Student: The target is 4-carboxymuconolactone decarboxylase from Bacillota, or possibly one domain of it: MTNERYERGWEKLLEVDGDGGQRVMDSLSDIAPDLGKYIIEFTFGDIYSRDGLDLRQRELIAIASLTTQGGCEAQLNVHINAGLNVGLTAGEIVEALIQCAPYTGFPRVLNAVFEAKRIFKERHLI

The starting design is a 64-residue minibinder: SSENLSPEEREEDREKYVKALEVIARMLKNGQIESAQLLIEIRIRRVKNPSYAEILKEILSKLQ

Co-folded model of the target and the binder:
Amino acid sequence: MTNERYERGWEKLLEVDGDGGQRVMDSLSDIAPDLGKYIIEFTFGDIYSRDGLDLRQRELIAIASLTTQGGCEAQLNVHINAGLNVGLTAGEIVEALIQCAPYTGFPRVLNAVFEAKRIFKERHLI
Amino acid sequence: SSENLSPEEREEDREKYVKALEVIARMLKNGQIESAQLLIEIRIRRVKNPSYAEILKEILSKLQ
């Protein structure tokens, strides 16, 4: 059971976060390996592996949550990239960020939009 | 071993294998080479059909 959650979680993490997710796990290995294991098993093995929402929908929610929280730029970078990895378009991501504005206001949305812009330029989407 | 699989288990194994190939292809197209290699390694351990494992190993060797 723990082995299945872990293996399923690793596959999901690689599909969703790709190289960025792998780098985060590598960076945790010398200081907090159990935190890495909890992320793999719980976030990806359990939550991201649930039926009912596909990965595109899950990444839209993750992006919106991180945008609204603010101060999560490193994780927002990971999850905007993850959104692209699982098939969101740049336009869909921008629409999700705009959708946050009535609920979190322009400063947090502008911060997120400029992070998205940087990623889109790196990927040659703009 | 694959000889102990029910028809349903064999079809599930095949579906997971095909899905993994689609994901690997998308990852490679997106330049996610290291992640694709790791995913292939995990899937080699999890497929039940030895022919799937051999194909995955061949793909992995071409990425290294």

Where do they meet?

Tutor: The target's site is mostly helical, with acidic Glu4, Glu7, Glu11, Glu15 and Asp19 alongside hydrophobic Trp10 and Leu14. It also includes Arg8, Val16, Gly18, Gln22, Asn85 and Val86. The binder faces it with two helices and the loop between them. All structures and effects on binding here are computational judgments, drawn from a model's assessment of the interface rather than from measurement.

Student: What does Q32F do in the binder's loop?

Tutor: Predicted affinity is far lower. Gln32 rests against the target's Asp19 and hydrogen bonds to its backbone. Phenylalanine cannot make that bond and would put a large nonpolar ring beside a charge. That is a plausible cause, though the variant cannot be placed reliably on the target. The starting design remains the parent sequence.

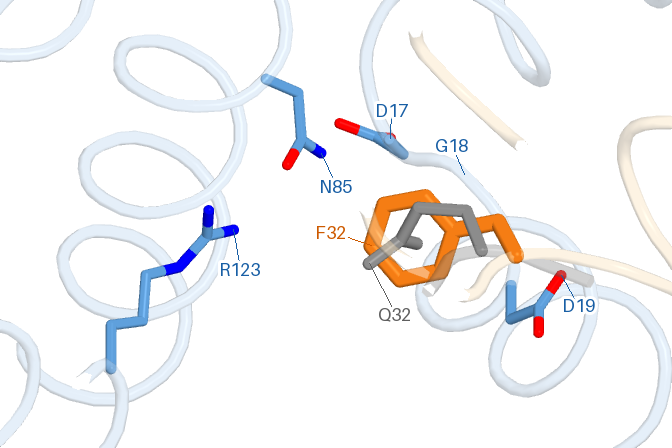
Q32F with target Asp17, Gly18, Asp19, Asn85 and Arg123, showing the old side chain in gray, the new one in orange and target residues in blue. Each close-up shows one of several predicted models, with close polar atoms joined by dashes; some don't hold up in repeat predictions, and the text doesn't count them.

Student: And R45M, in the binder's second helix?

Tutor: It is predicted to be tolerated, with no real gain, so Arg45 stays. Its salt bridge to the target's Glu7 disappears, and methionine finds no lasting partner. Elsewhere, binder Leu39 shifts from target Leu14 to Glu11, binder Ile42 leaves Trp10, and binder Gln32 meets Asn85. The Glu7 bridge seems dispensable in this setting.

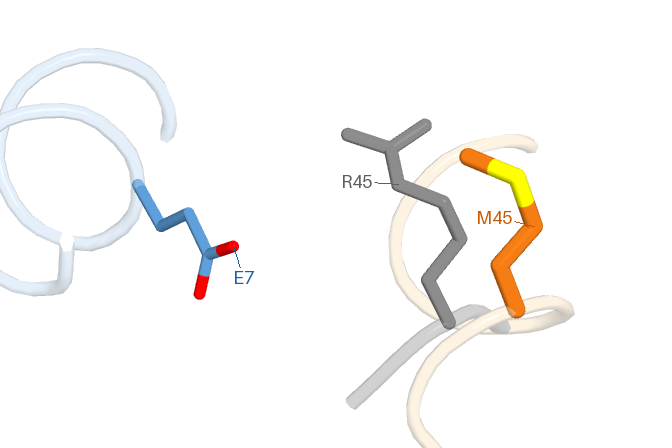
R45M with target Glu7.

Student: What about S35R, near the start of that helix?

Tutor: This variant is expected to be a much weaker binder and is dropped. Ser35 sits against the target's Gly18 and Asp19, hydrogen bonding to their backbones and to the aspartate side chain. Arginine might seem a natural partner for aspartate, but it is probably too large for such close quarters. The modelled complex is too uncertain to assign it contacts.

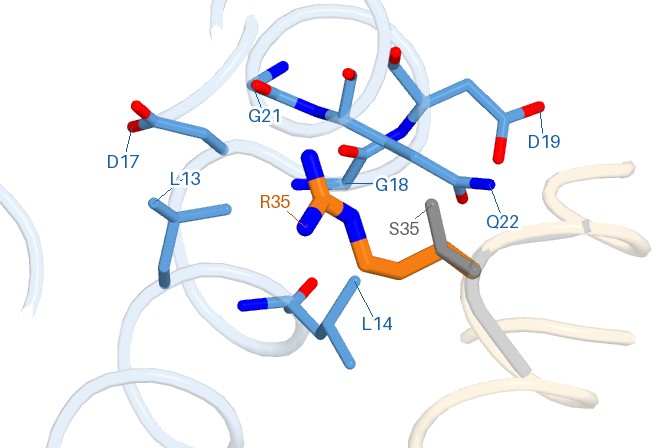
S35R laid onto the parent's pose, with target Leu13, Leu14, Asp17, Gly18, Asp19, Gly21 and Gln22.

Student: How does L38K fare, one helical turn along?

Tutor: Predicted affinity is higher, and Lys38 enters the parent sequence. Leucine lies against the target's Leu14, while lysine reaches both Leu14 and Trp10, although binder Ser35 loses its bond to the Gly18 backbone. Lysine's hydrocarbon stem can cover nonpolar surface while its positive tip stays exposed near an acidic site, and that combination may be the benefit.

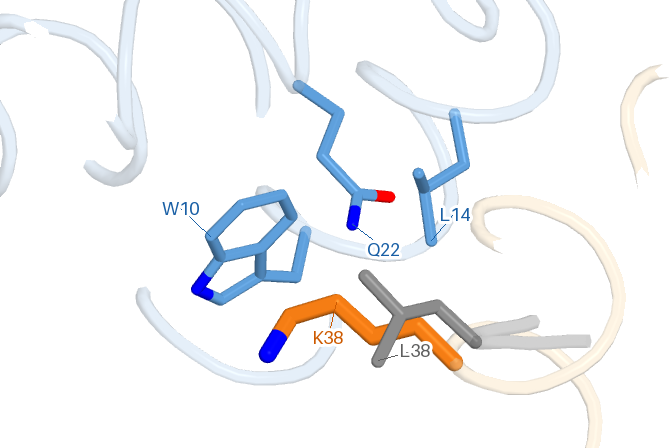
L38K with target Trp10, Leu14 and Gln22.

Student: What happens with R26L, in the binder's first helix?

Tutor: The predicted effect is negative, so Arg26 is retained. Arginine donates a hydrogen bond to the backbone of the target's Asn85, which leucine only grazes. Binder Ser35 regains its bond to Gly18, but binder Glu34 comes near the similarly charged Asp19. Losing arginine's long polar reach is a likely cost.

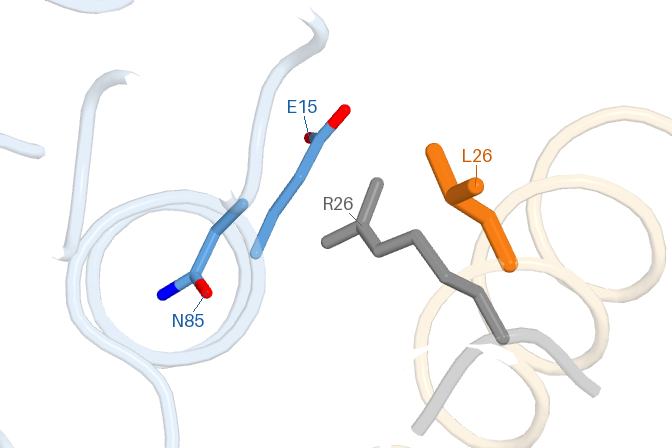
R26L with target Glu15 and Asn85.

Student: And M27L, next door?

Tutor: It is predicted to be helpful and is carried forward. Met27 presses against the target's Leu14, whereas leucine makes only light contact with Leu14 and Gly18. The contacts do not explain the gain. Perhaps the less flexible leucine, which suits helices well, steadies this part of the binder.

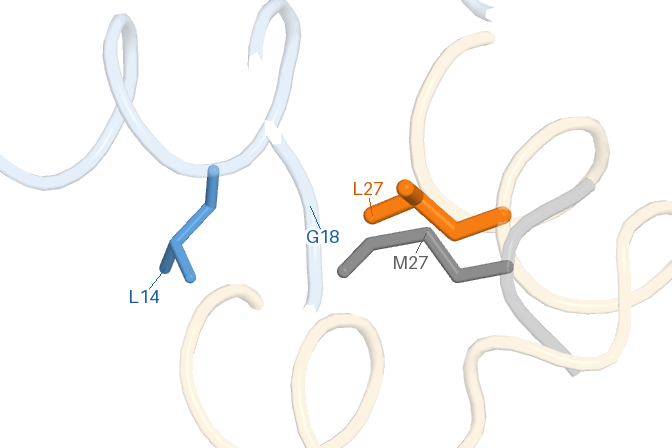
M27L with target Leu14 and Gly18.

Student: What does V23D do in the same helix?

Tutor: It is predicted to be very damaging, and Val23 stays. Valine nestles against the target's Glu15. Aspartate would replace that nonpolar surface with a negative charge beside another, so repulsion and lost packing could both contribute. No dependable bound arrangement emerges for the variant.

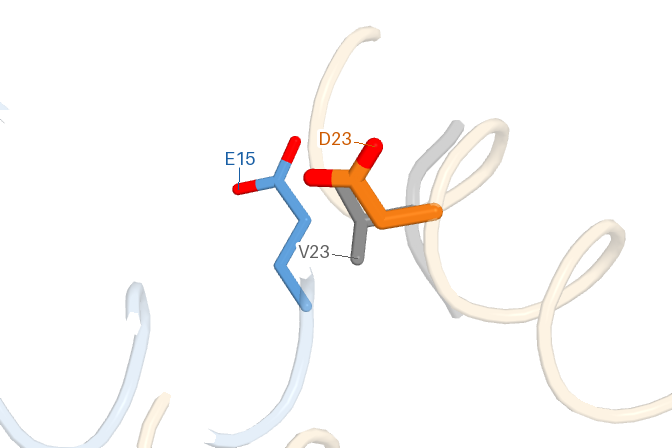
V23D with target Glu15.

Student: What about V23M at that position?

Tutor: Predicted affinity is again far lower, leaving the parent sequence unchanged. Methionine is uncharged, yet this variant also has no reliable placement, so charge cannot account for both results. My inference is that the space beside the target's Glu15 suits valine's compact, branched, nonpolar shape.

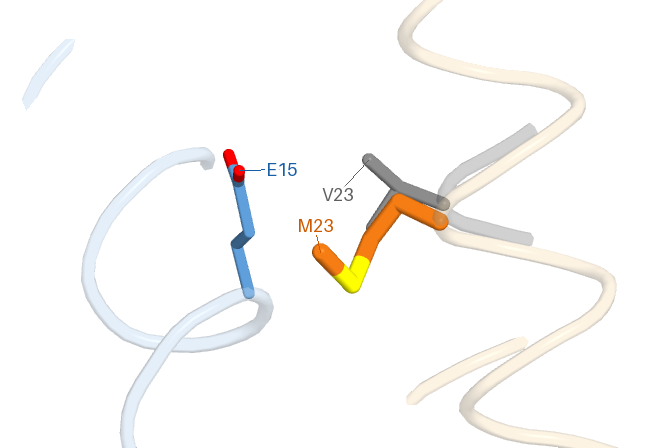
V23M with target Glu15.

Student: How does K19R turn out, a turn earlier in that helix?

Tutor: The variant is expected to be a stronger binder and becomes the parent sequence. Both lysine and arginine form a salt bridge with the target's Glu15, but arginine's broad, flat tip may meet the carboxylate more favorably. Binder Gln32 also gains a bond to the Asp19 backbone and binder Leu39 settles against Glu11, while Ser35's own backbone stops bonding to Asp19.

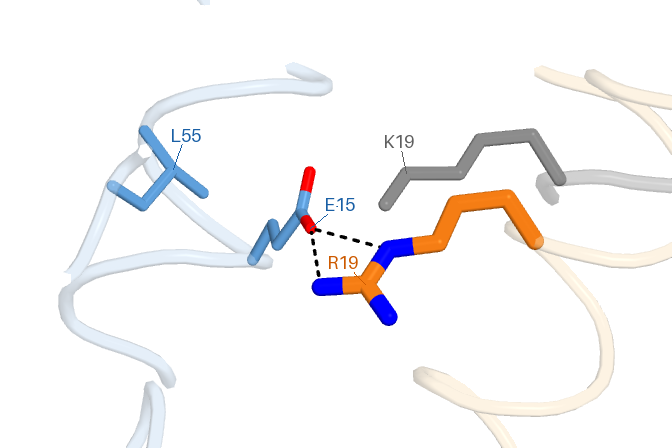
K19R with target Glu15 and Leu55.

Student: Back on the second helix, what does R45Y do?

Tutor: The predicted effect is strongly negative, and the mutation is discarded. Tyrosine gives up the salt bridge to the target's Glu7 without a stable replacement, while binder Ser35's backbone bonds to Asp19 again. Methionine loses the same bridge at no predicted cost, albeit in an earlier parent, so the contacts leave this unexplained. The bulky ring itself may fit poorly.

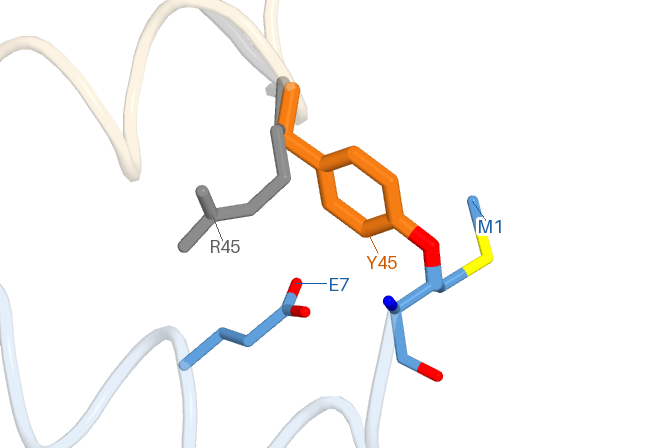
R45Y with target Met1 and Glu7.

Student: And S35Q?

Tutor: Predicted affinity is lower, so Ser35 remains. Serine hydrogen bonds to the backbone and side chain of the target's Asp19. Glutamine leans on Leu14 and Asp19 without those bonds, and binder Gln32 loses its bond to Asp19 too. Together with S35R, this suggests that the position needs a small side chain able to bond at short range.

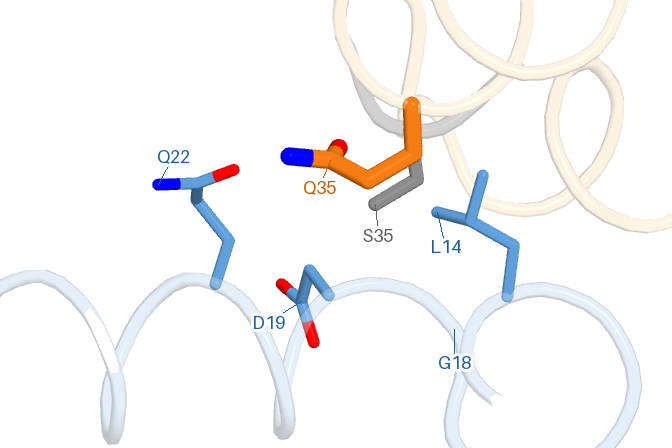
S35Q with target Leu14, Gly18, Asp19 and Gln22.

Student: What comes of R43N, farther down that helix?

Tutor: It is predicted to be very harmful, and Arg43 is kept. The salt bridge to the target's Glu11 becomes a hydrogen bond from neutral asparagine, and binder Arg46 loses contact with target Arg8. Binder Arg26 gains a bridge to Glu15, and Ser35's backbone a bond to Asp19, but these do not compensate. Charge and reach toward Glu11 both probably matter.

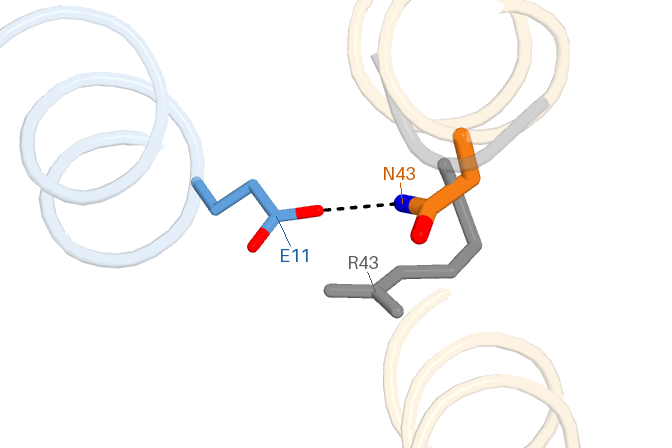
R43N with target Glu11.

Student: What about I40S, also in the second helix?

Tutor: It is predicted to be advantageous and joins the parent sequence. Neither isoleucine nor serine keeps in contact with the target, and the other contacts are unchanged, so they offer no explanation. Swapping a large nonpolar side chain for a small polar one might subtly alter how the binder's helices sit, but that is speculation.

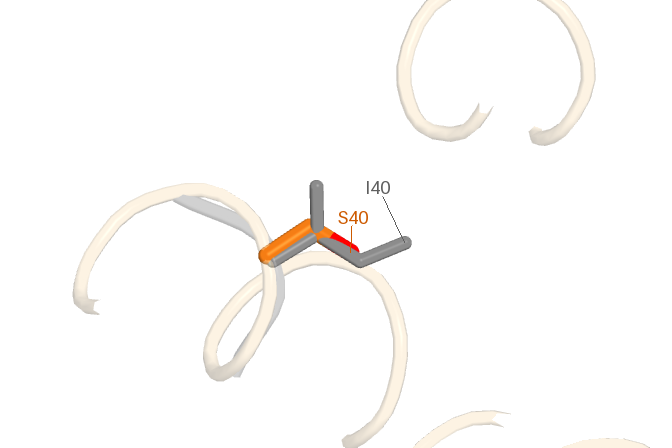
I40S, with no target residue close enough to be drawn.

Student: How does E34S do, near the binder's loop?

Tutor: It is predicted to be harmless but no improvement, so Glu34 stays. Removing a negative charge near an acidic target sounds useful, and Glu34 does approach the target's Asp19 in the starting design. In the current parent it has no persistent contact, however, and neither does serine, so there may be little repulsion to relieve.

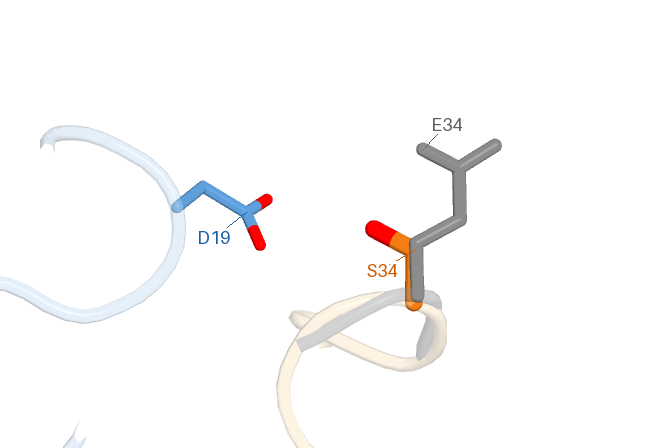
E34S with target Asp19.

Student: What happens with K38M?

Tutor: This variant is expected to be a weaker binder, and Lys38 is retained. Methionine covers the target's Trp10 and Leu14 as lysine does, and binder Ser35 adds contact with Gly18. Touching that hydrophobic pair therefore seems insufficient. Lysine's predicted advantage over both leucine and methionine points to its charged tip, even without a modelled salt bridge.

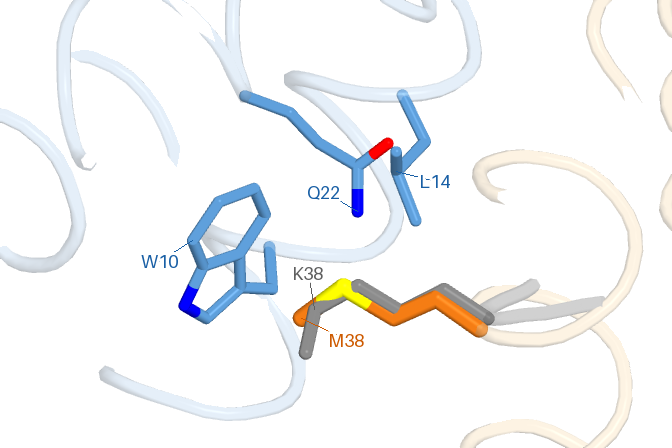
K38M with target Trp10, Leu14 and Gln22.

Student: And E12A, early in the first helix?

Tutor: Predicted affinity is about the same, and the parent sequence keeps Glu12. Neither glutamate nor alanine engages the target consistently. This charge is probably too far from the acidic site for its removal to matter.

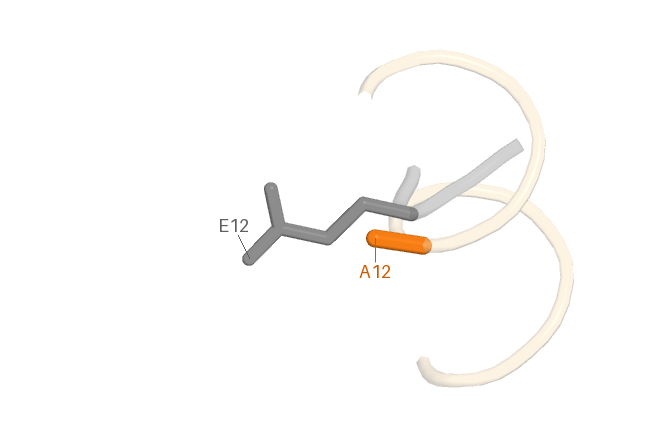
E12A, with no target residue near enough to show.

Student: What does A20Q do, later in that helix?

Tutor: The predicted effect is negative, so Ala20 stays. Alanine just brushes the target's Glu11, while glutamine hydrogen bonds to it. Binder Lys16 also gains a bridge to Glu11, and binder Ser35 touches and bonds to Gly18. However, binder Arg26 and Arg46 lose their packing against target Asn85 and Arg8, respectively. The larger side chain may shift the binder enough to outweigh its new bonds.

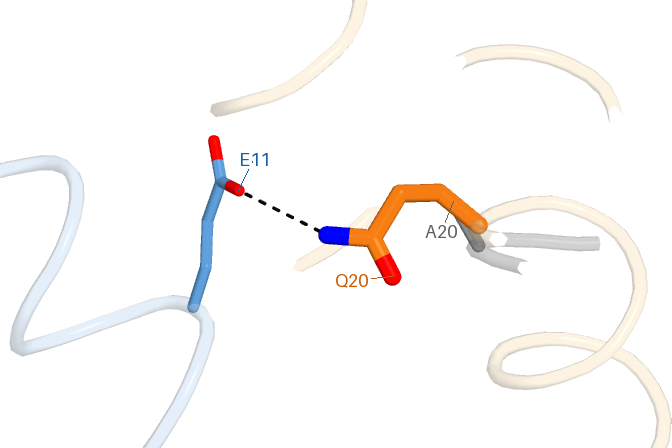
A20Q with target Glu11.

Student: Which design comes out best overall?

Tutor: The one combining L38K, M27L, K19R and I40S. Its predicted affinity is far higher than the starting design's, and its interface is modelled with confidence. Its sequence is: SSENLSPEEREEDREKYVRALEVIARLLKNGQIESAQKLSEIRIRRVKNPSYAEILKEILSKLQ

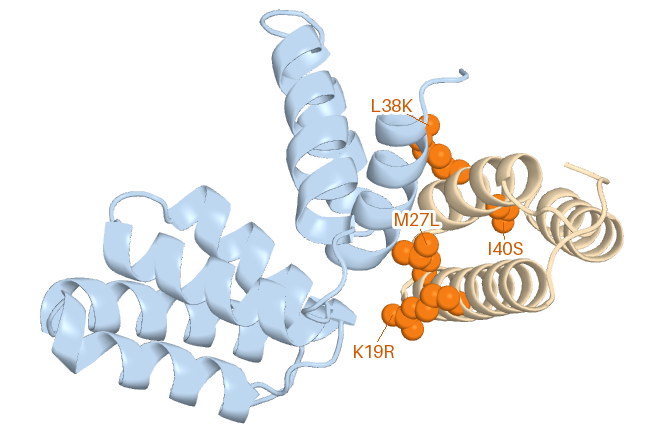
The whole final complex, with the target pale blue, the binder pale orange and side chains that differ from the start as orange spheres.

Student: So what does this target want from a binder?

Tutor: The predictions favor long, positive side chains facing its glutamates: binder Arg19 at Glu15, Arg43 at Glu11, and Arg46 at Glu4 and Glu11. They favor covering the target's Trp10 and Leu14 with binder Lys38, Leu39 and Ile42, with lysine preferred at 38 over the nonpolar alternatives tried. The roles of Leu39, Ile42 and Arg46 rest on modelled contacts alone, since no variant changes them.

They also favor well-fitted polar groups: little Ser35 and the loop's Gln32 at the target's Asp19, and Arg26 reaching the target's backbone at Glu15 and Asn85. On the binder's first helix, compact Ala20 and Val23 do best among the residues tried. Leu27 and Ser40 are preferred too, for reasons the contacts do not reveal.

The predictions argue against enlarging binder positions 20, 23 or 35, placing an acid at 23, putting the tested aromatic rings at 32 or 45, and trading Arg26 or Arg43 for shorter, neutral residues.